# Tuning a minibinder against a PH domain-containing protein

The starting design is an 89-residue minibinder that lays two helices across the strands and loops of its target, a PH domain-containing protein from Jeotgalicoccus.

Target: MSSVNLPEYTLLSKCELPAEVEEIMIDDERFVTAFKTYRDSVTFTNKRIVFGDSQGLSGKKVEVYSIPYSTINAWSSENAKGIFDVNAEVELWTRAGHLKLKLGKGIDIREIDRLLANAIL

Starting design: MTYEEAAAKYQAEYRNWRKDLRLDEADSRAYKRMLRRFRREGRENSPAGRKTLAKYLSLAETLYHMRELREEYREAAELFEAIVRLMQQ

The two are predicted to dock like this:
């Protein structure tokens, strides 16, 4: 079955739980960690990965969507190796489509890999 | 990939990040104008003033990381372009 390519996200730094994500969390849902991107955020809870945008001044579109861990069929983690790679990457193949997380400097790929393993397996 | 492909890749990344940086820098200037207005009106400590300050400071942190990554992409592009030139000798 063909997959839809979802947006690429570059994780720049860890951040606190975004308010717009907190508003949609359910009773037994727990915040794990979150990362800022240049226009959006990526939040890991115990149940899902939530993609959302902090409100901006220019009336930027706010989009919040969730990928439940149960819908992730596979993931890969690739360190920045050799002279060709600036960023480590994590790729996810989900029912909603294929997406890529590029990791900025200082973002620990092992932490993300452990998060995914604990949530999915 | 080839060295030519790597040079093109990182030139494209550098251009994309320059464009994205300009957008976020415009937002930063707009937040600064709002903060100055809050101060003139004596409202810098209001809920709206504090929220705007928090967003400005968060954006400043984001800009720092974006500039760092932009420079990494520029340096990678320059490296691979230099390698390509040497291989053509």
């Amino acid at each position: 079955m063909s997959s839809v390519n979802l947006p690429e996200y570059t994780l720049l730094s860890k951040c606190e739980l975004p308010a717009e994500v907190e508003e949609i969390m359910i009773d037994d849902e727990r915040f794990v960690t979150a990362f800022k991107t240049y226009r959006d955020s990526v939040t890991f809870t115990n149940k899902r990965i939530v993609f959302g945008d902090s409100q901006g001044l220019s009336g930027k579109k706010v989009e919040v969507y969730s990928i439940p861990y149960s819908t992730i069929n596979a993931w890969s983690s690739e360190n920045a190796k050799g002279i060709f790679d600036v960023n480590a990457e994590v790729e996810l193949w989900t029912r909603a489509g294929h997406l890529k997380l590029k990791l900025g400097k200082g973002i620990d790929i092992r932490e993300i890999d452990r998060l995914l393993a604990n949530a999915i397996l | 990939m080839t060295y030519e492909e790597a040079a093109a890749k990182y030139q494209a990344e550098y251009r994309n990040w320059r464009k994205d940086l300009r957008l976020d820098e415009a937002d930063s200037r707009a937040y600064k104008r709002m903060l100055r207005r809050f101060r003139r009106e004596g409202r810098e400590n209001s809920p709206a003033g504090r929220k705007t300050l928090a967003k400005y400071l968060s954006l400043a942190e984001t800009l720092y990381h974006m500039r760092e990554l932009r420079e990494e992409y520029r340096e990678a592009a320059e490296l691979f372009e230099a390698i390509v030139r040497l291989m053509q000798q």

Helix 1 runs from the target's Phe84 loop past Tyr38 and Arg39 to Leu57, and helix 2 returns by way of target Lys36, Leu12 and Val86. All structures, and all verdicts on whether binding improves, suffers or holds, come from computation rather than measurement. Each step mutates the current lead, the best design so far, and only predicted improvements carry forward.

## Step 1: Y10F

Binder Tyr10, in helix 1, rests against target Phe84 and Val86 and hydrogen-bonds to their backbone. What happens when phenylalanine removes its hydroxyl?

The variant is predicted to bind worse, with no reliable placement on the target. In this design, the hydroxyl may help hold the helix against the loop.

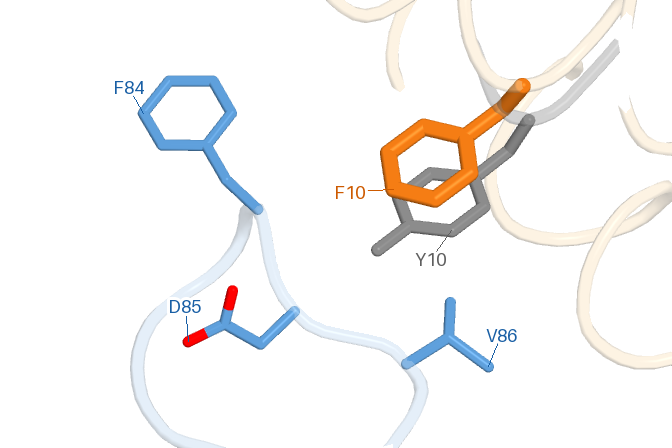
Y10F, with the old side chain gray, the new one orange and target Phe84, Asp85 and Val86 blue. Here and below, any dashes link polar atoms that lie close in one sampled model; the text counts only contacts that most of the models share.

## Step 2: Y73I

In helix 2, binder Tyr73 touches target Val86 and hydrogen-bonds to Asn87 and Lys102. How does isoleucine fare here?

Predicted binding gets worse, and the pose is uncertain. Isoleucine probably lacks both the reach and the polar tip this site calls for.

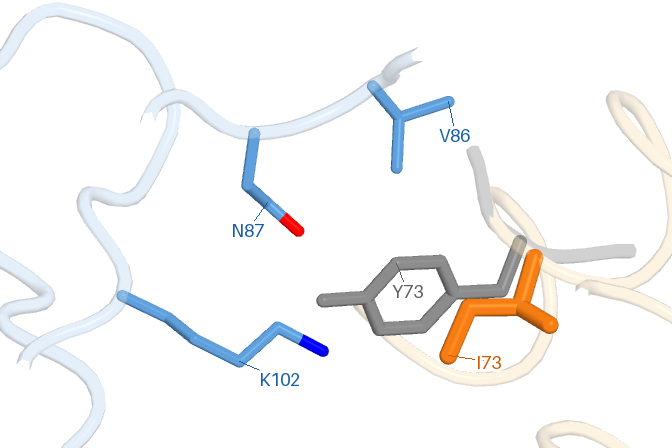
Y73I beside target Val86, Asn87 and Lys102.

## Step 3: F80W

Binder Phe80, late in helix 2, lies against target Ile83 and Phe84. What does the larger tryptophan do?

This design is expected to bind worse. No dependable complex emerges, so crowding by the bigger ring is only a possible explanation.

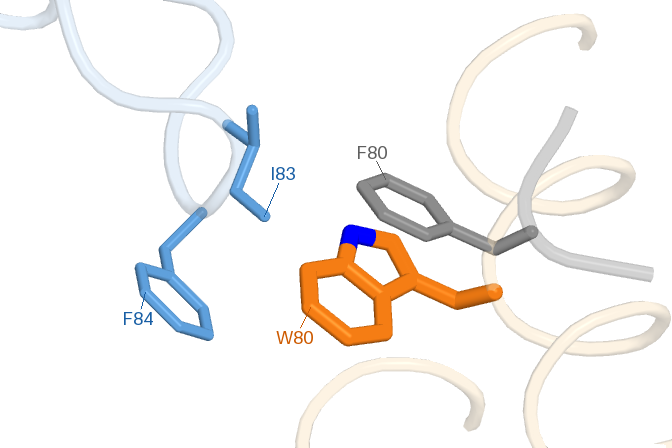
F80W near target Ile83 and Phe84.

## Step 4: Y10W

What if tryptophan takes the place of binder Tyr10, which contacts target Phe84 and Val86 and bonds to their backbone?

The prediction is for worse binding, without a trustworthy pose. Tryptophan can donate a hydrogen bond, but its shape may fit this loop poorly.

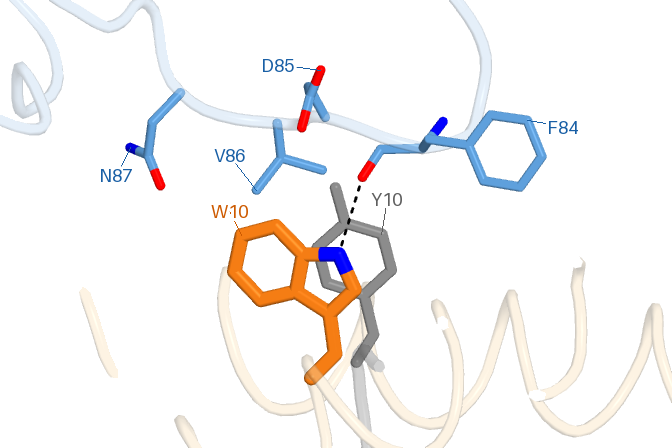
Y10W with target Phe84, Asp85, Val86 and Asn87.

## Step 5: K55R

Binder Lys55, in helix 2, makes no lasting contact with the target. Does arginine change anything?

Predicted binding stays about the same, so lysine remains. Arginine finds no consistent partner either, which likely explains the indifference. Elsewhere, binder Tyr3 loses touch with target Ile83.

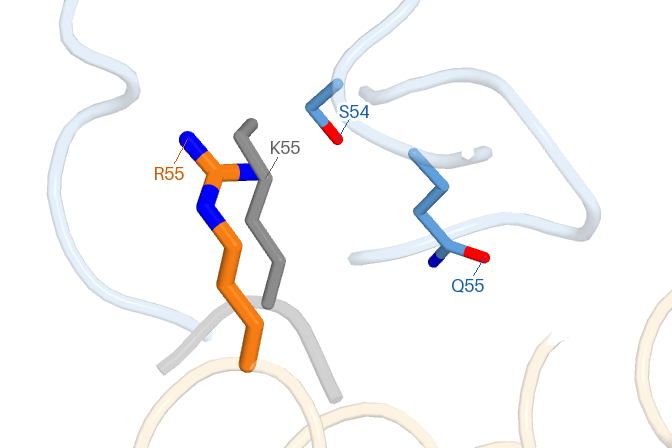
K55R near target Ser54 and Gln55.

## Step 6: M66Y

Binder Met66, in helix 2, nestles against target Tyr38. How does a tyrosine do in its place?

It is predicted to bind worse, and its position on the target is unresolved. A rigid ring may be unable to settle where flexible methionine does.

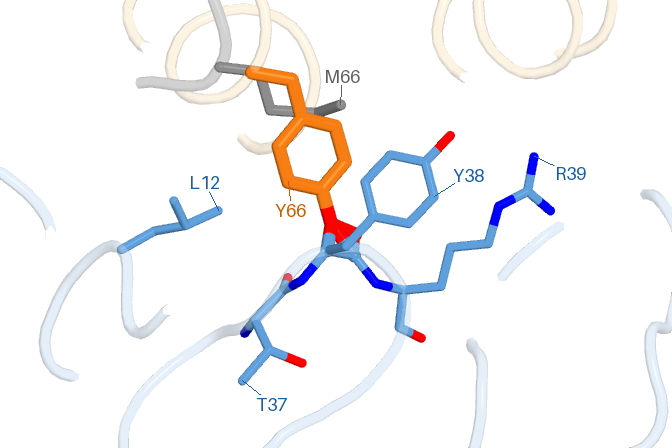
M66Y among target Leu12, Thr37, Tyr38 and Arg39.

## Step 7: D24N

In helix 1, binder Asp24 forms a salt bridge with target Arg39. What follows from swapping it for neutral asparagine?

The design is predicted to bind better and becomes the current lead. Asn24 trades the salt bridge for a hydrogen bond to the backbone of target Tyr38. Unlike aspartate, its side chain can donate hydrogen bonds, which may suit this spot while binder Asp27 supplies a charge for target Arg39.

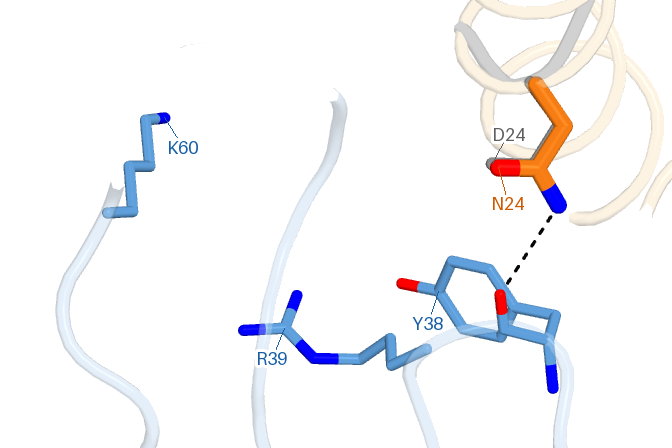
D24N with target Tyr38, Arg39 and Lys60.

## Step 8: M66R

Binder Met66 still leans on target Tyr38. What about arginine, also long and flexible, but charged?

Computed binding is far worse, and no convincing pose is found. Burying a positive charge near target Arg39 is a plausible cost.

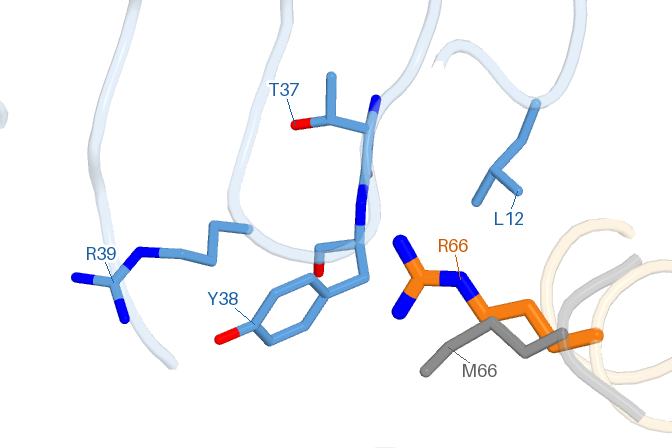
M66R laid onto the earlier design's pose, with target Leu12, Tyr38 and Arg39.

## Step 9: E72H

Binder Glu72, in helix 2, sits against target Val86. How does histidine compare?

The variant is predicted to bind far worse and cannot be placed reliably. Glutamate's flexibility may matter, as may its negative charge near target Lys105.

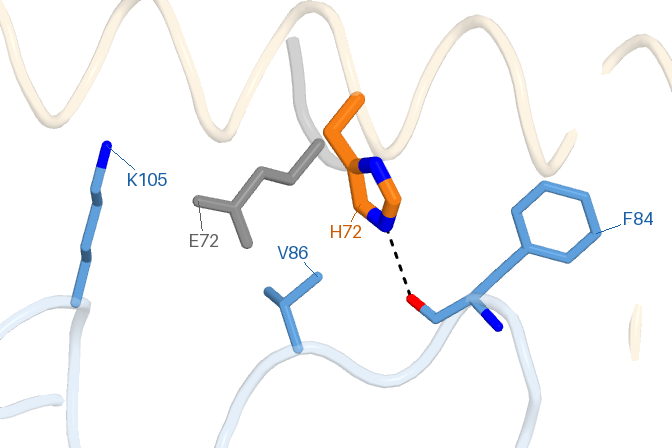
E72H beside target Phe84, Val86 and Lys105.

## Step 10: E72F

Target Val86, which binder Glu72 touches, is hydrophobic. What does phenylalanine at position 72 bring?

It brings far worse predicted binding and an uncertain pose. With both rings faring badly, the site seems to prefer a slender, acidic side chain.

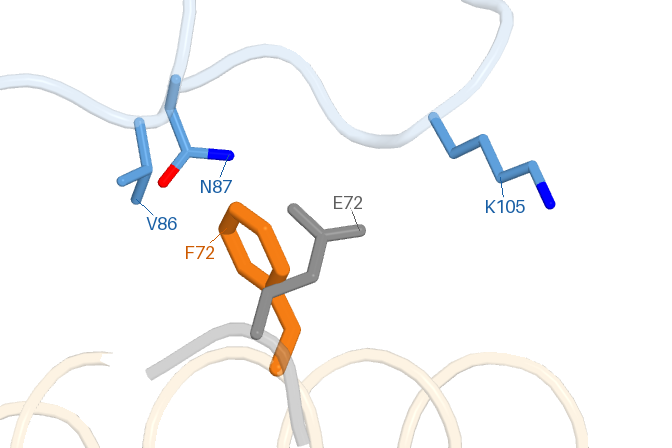
E72F beside target Val86, Asn87 and Lys105.

## Step 11: E13D

Binder Glu13, in helix 1, pairs with target Lys102 but also lies near the like charge of target Glu8. What if it shortens to aspartate?

Better binding is predicted, making this the current lead. Asp13 keeps both neighbors, so its own contacts do not explain the gain. Binder Lys9 gains a salt bridge to target Glu89 while nearing the positive Lys102, and binder Asp20 meets target Arg39. Binder Met1 and Tyr3 leave target Phe84 and Ile83, respectively, and binder Tyr10 loses its bond to the Phe84 backbone.

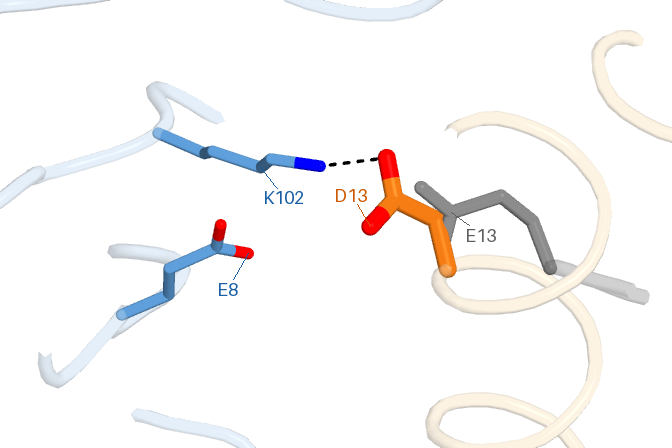
E13D with target Glu8 and Lys102.

## Step 12: A6M

In the current lead, Ala6 of helix 1 has no regular partner on the target. What does methionine's extra length do?

The mutant is expected to bind worse. Met6 does reach target Phe84, so the contacts leave the decline unexplained.

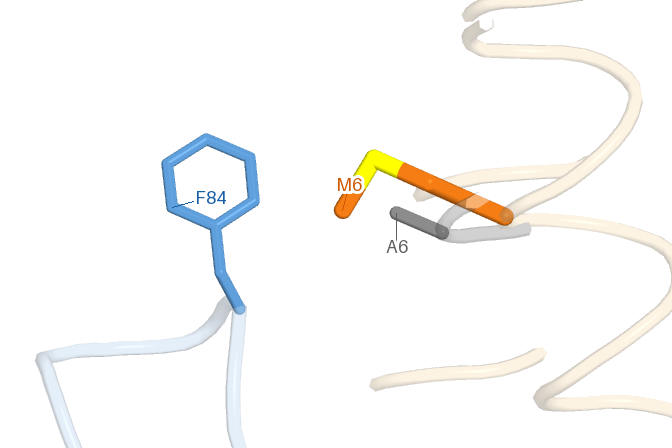
A6M near target Phe84.

## Step 13: W17V

Binder Trp17, in helix 1, now lies against target Tyr38. How does the much smaller valine fare?

This design is predicted to bind far better and takes over as the current lead. Val17 still touches target Tyr38. Binder Tyr10 gains hydrogen bonds to the backbone of target Phe84 and Val86, and binder Thr62 bonds to target Lys36. Binder Lys9, His65 and Leu69 give up contacts with target Glu89, Ser13 and Tyr38, respectively. Removing bulk plausibly lets the helices seat more comfortably.

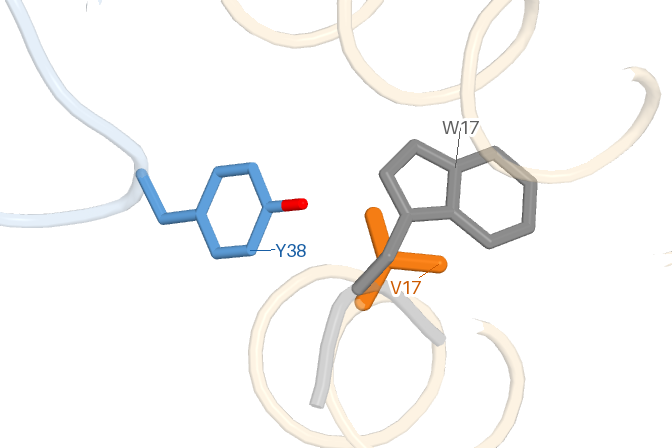
W17V beside target Tyr38.

## Step 14: D27S

Binder Asp27, in helix 1, forms a salt bridge with target Arg39 and touches Leu57. What is the effect of serine?

Modelled binding is worse. Ser27 only grazes target Leu57, and the missing salt bridge is a likely cause. Hydrogen bonds also disappear from binder Thr62 to target Lys36 and Gln55, and from binder Tyr73 to target Lys102.

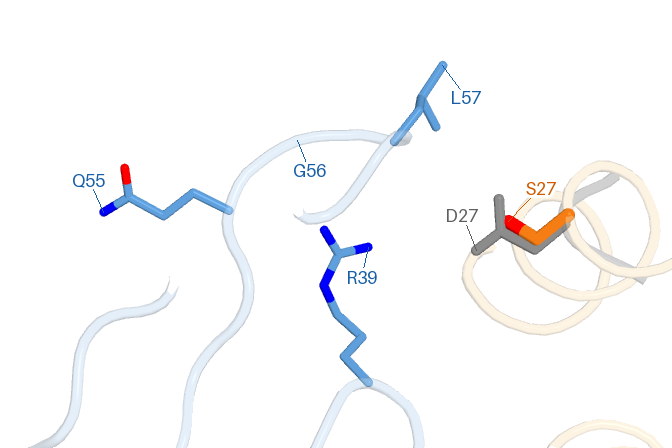
D27S with target Arg39, Gln55 and Leu57.

## Step 15: Y10F

In the current lead, Tyr10 touches target Val86 and bonds to the backbone of Phe84 and Val86. What does phenylalanine do in this setting?

Predicted binding is essentially unchanged, and tyrosine stays. Phe10 rests against target Phe84, Asp85 and Val86, while binder Tyr3 picks up target Phe84. This packing may offset the lost hydrogen bonds. Compared with step 1, the result suggests that a mutation's cost depends on the surrounding design.

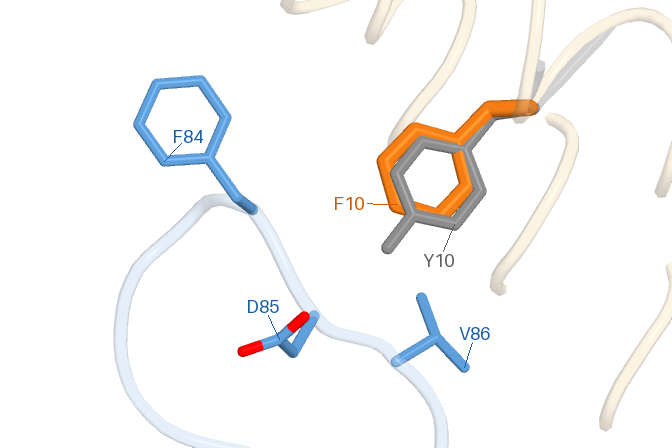
Y10F alongside target Phe84, Asp85 and Val86.

## Step 16: V17D

Binder Val17 makes nonpolar contact with target Tyr38. What happens with aspartate, similar in size but charged?

The variant is predicted to bind worse. Asp17 touches target Tyr38 and even hydrogen-bonds to it, but binder Thr62 loses its bond to target Gln55. Stripping water from the charge probably costs more than the new bond returns.

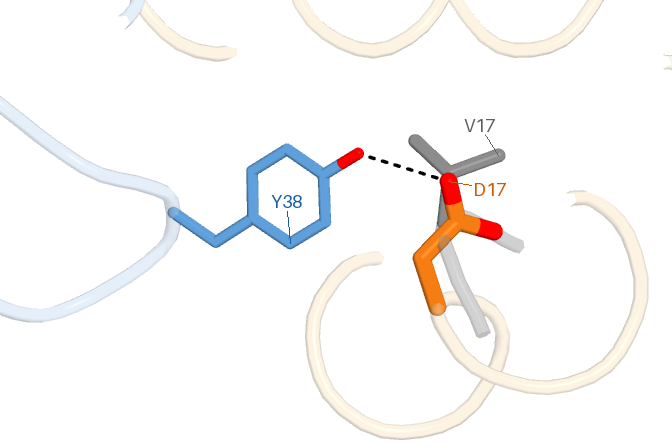
V17D next to target Tyr38.

## Step 17: V17I

And if binder Val17, against target Tyr38, grows by one carbon to isoleucine?

The two are predicted to bind about equally, so valine is retained. Ile17 keeps the contact, and binder Leu69 rejoins it at target Tyr38. There appears to be room for either branched, nonpolar side chain.

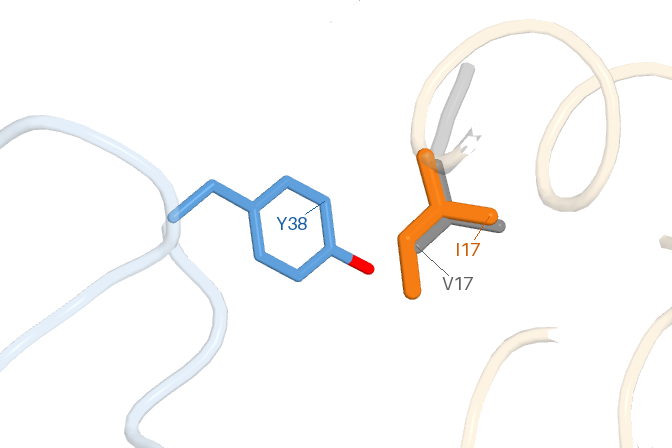
V17I next to target Tyr38.

## Step 18: Y31L

Binder Tyr31, in helix 1, rests on target Leu57. How does leucine compare?

Expected binding holds roughly level, leaving the current lead in place. Leu31 also meets target Leu57, suggesting that nonpolar surface is enough here.

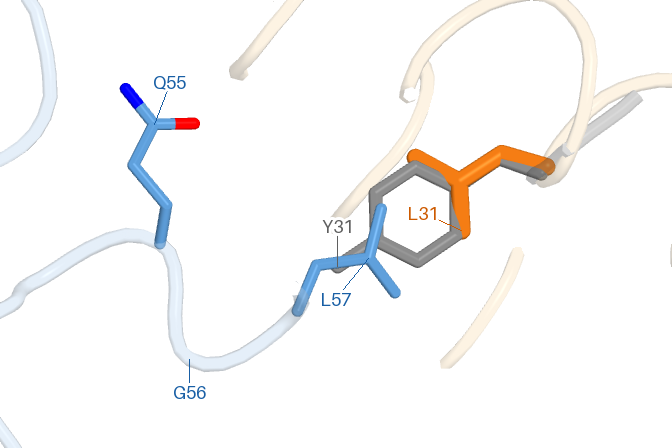
Y31L near target Gln55, Gly56 and Leu57.

## The final design: E13D/W17V/D24N

The best design carries E13D/W17V/D24N. It is predicted to bind far better than the start, and its interface is modelled with confidence.

Final design: MTYEEAAAKYQADYRNVRKDLRLNEADSRAYKRMLRRFRREGRENSPAGRKTLAKYLSLAETLYHMRELREEYREAAELFEAIVRLMQQ

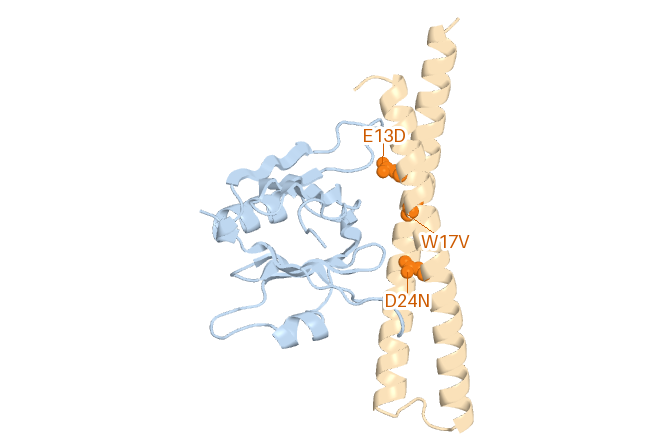
The final complex, with the target pale blue, the binder pale orange and the E13D/W17V/D24N side chains as orange spheres.

## What this target wants from a binder

Around target Tyr38, the predictions favor modest nonpolar side chains: valine or isoleucine at binder position 17 and methionine at 66. Nearby, they favor binder Asn24, which finally hydrogen-bonds to both the target's Tyr38 backbone and Arg39, and binder Asp27 for the salt bridge.

Along the target's Phe84 loop, they favor tyrosine at binder position 10, with phenylalanine tolerated in the final design, plus Tyr73 and Phe80. Binder Asp13 and Glu72 match the charges of target Lys102 and Lys105. Binder Ser58, Glu61 and Thr62 form a polar cluster around target Lys36, though no step tests them, and either tyrosine or leucine at binder position 31 covers target Leu57.

The predictions argue against large rings or the charges tried at binder positions 17 and 66, rings at 72, and extra bulk at 6, 10 or 80. A new contact alone is no assurance of better predicted binding, and the largest computed gain comes from making a side chain smaller.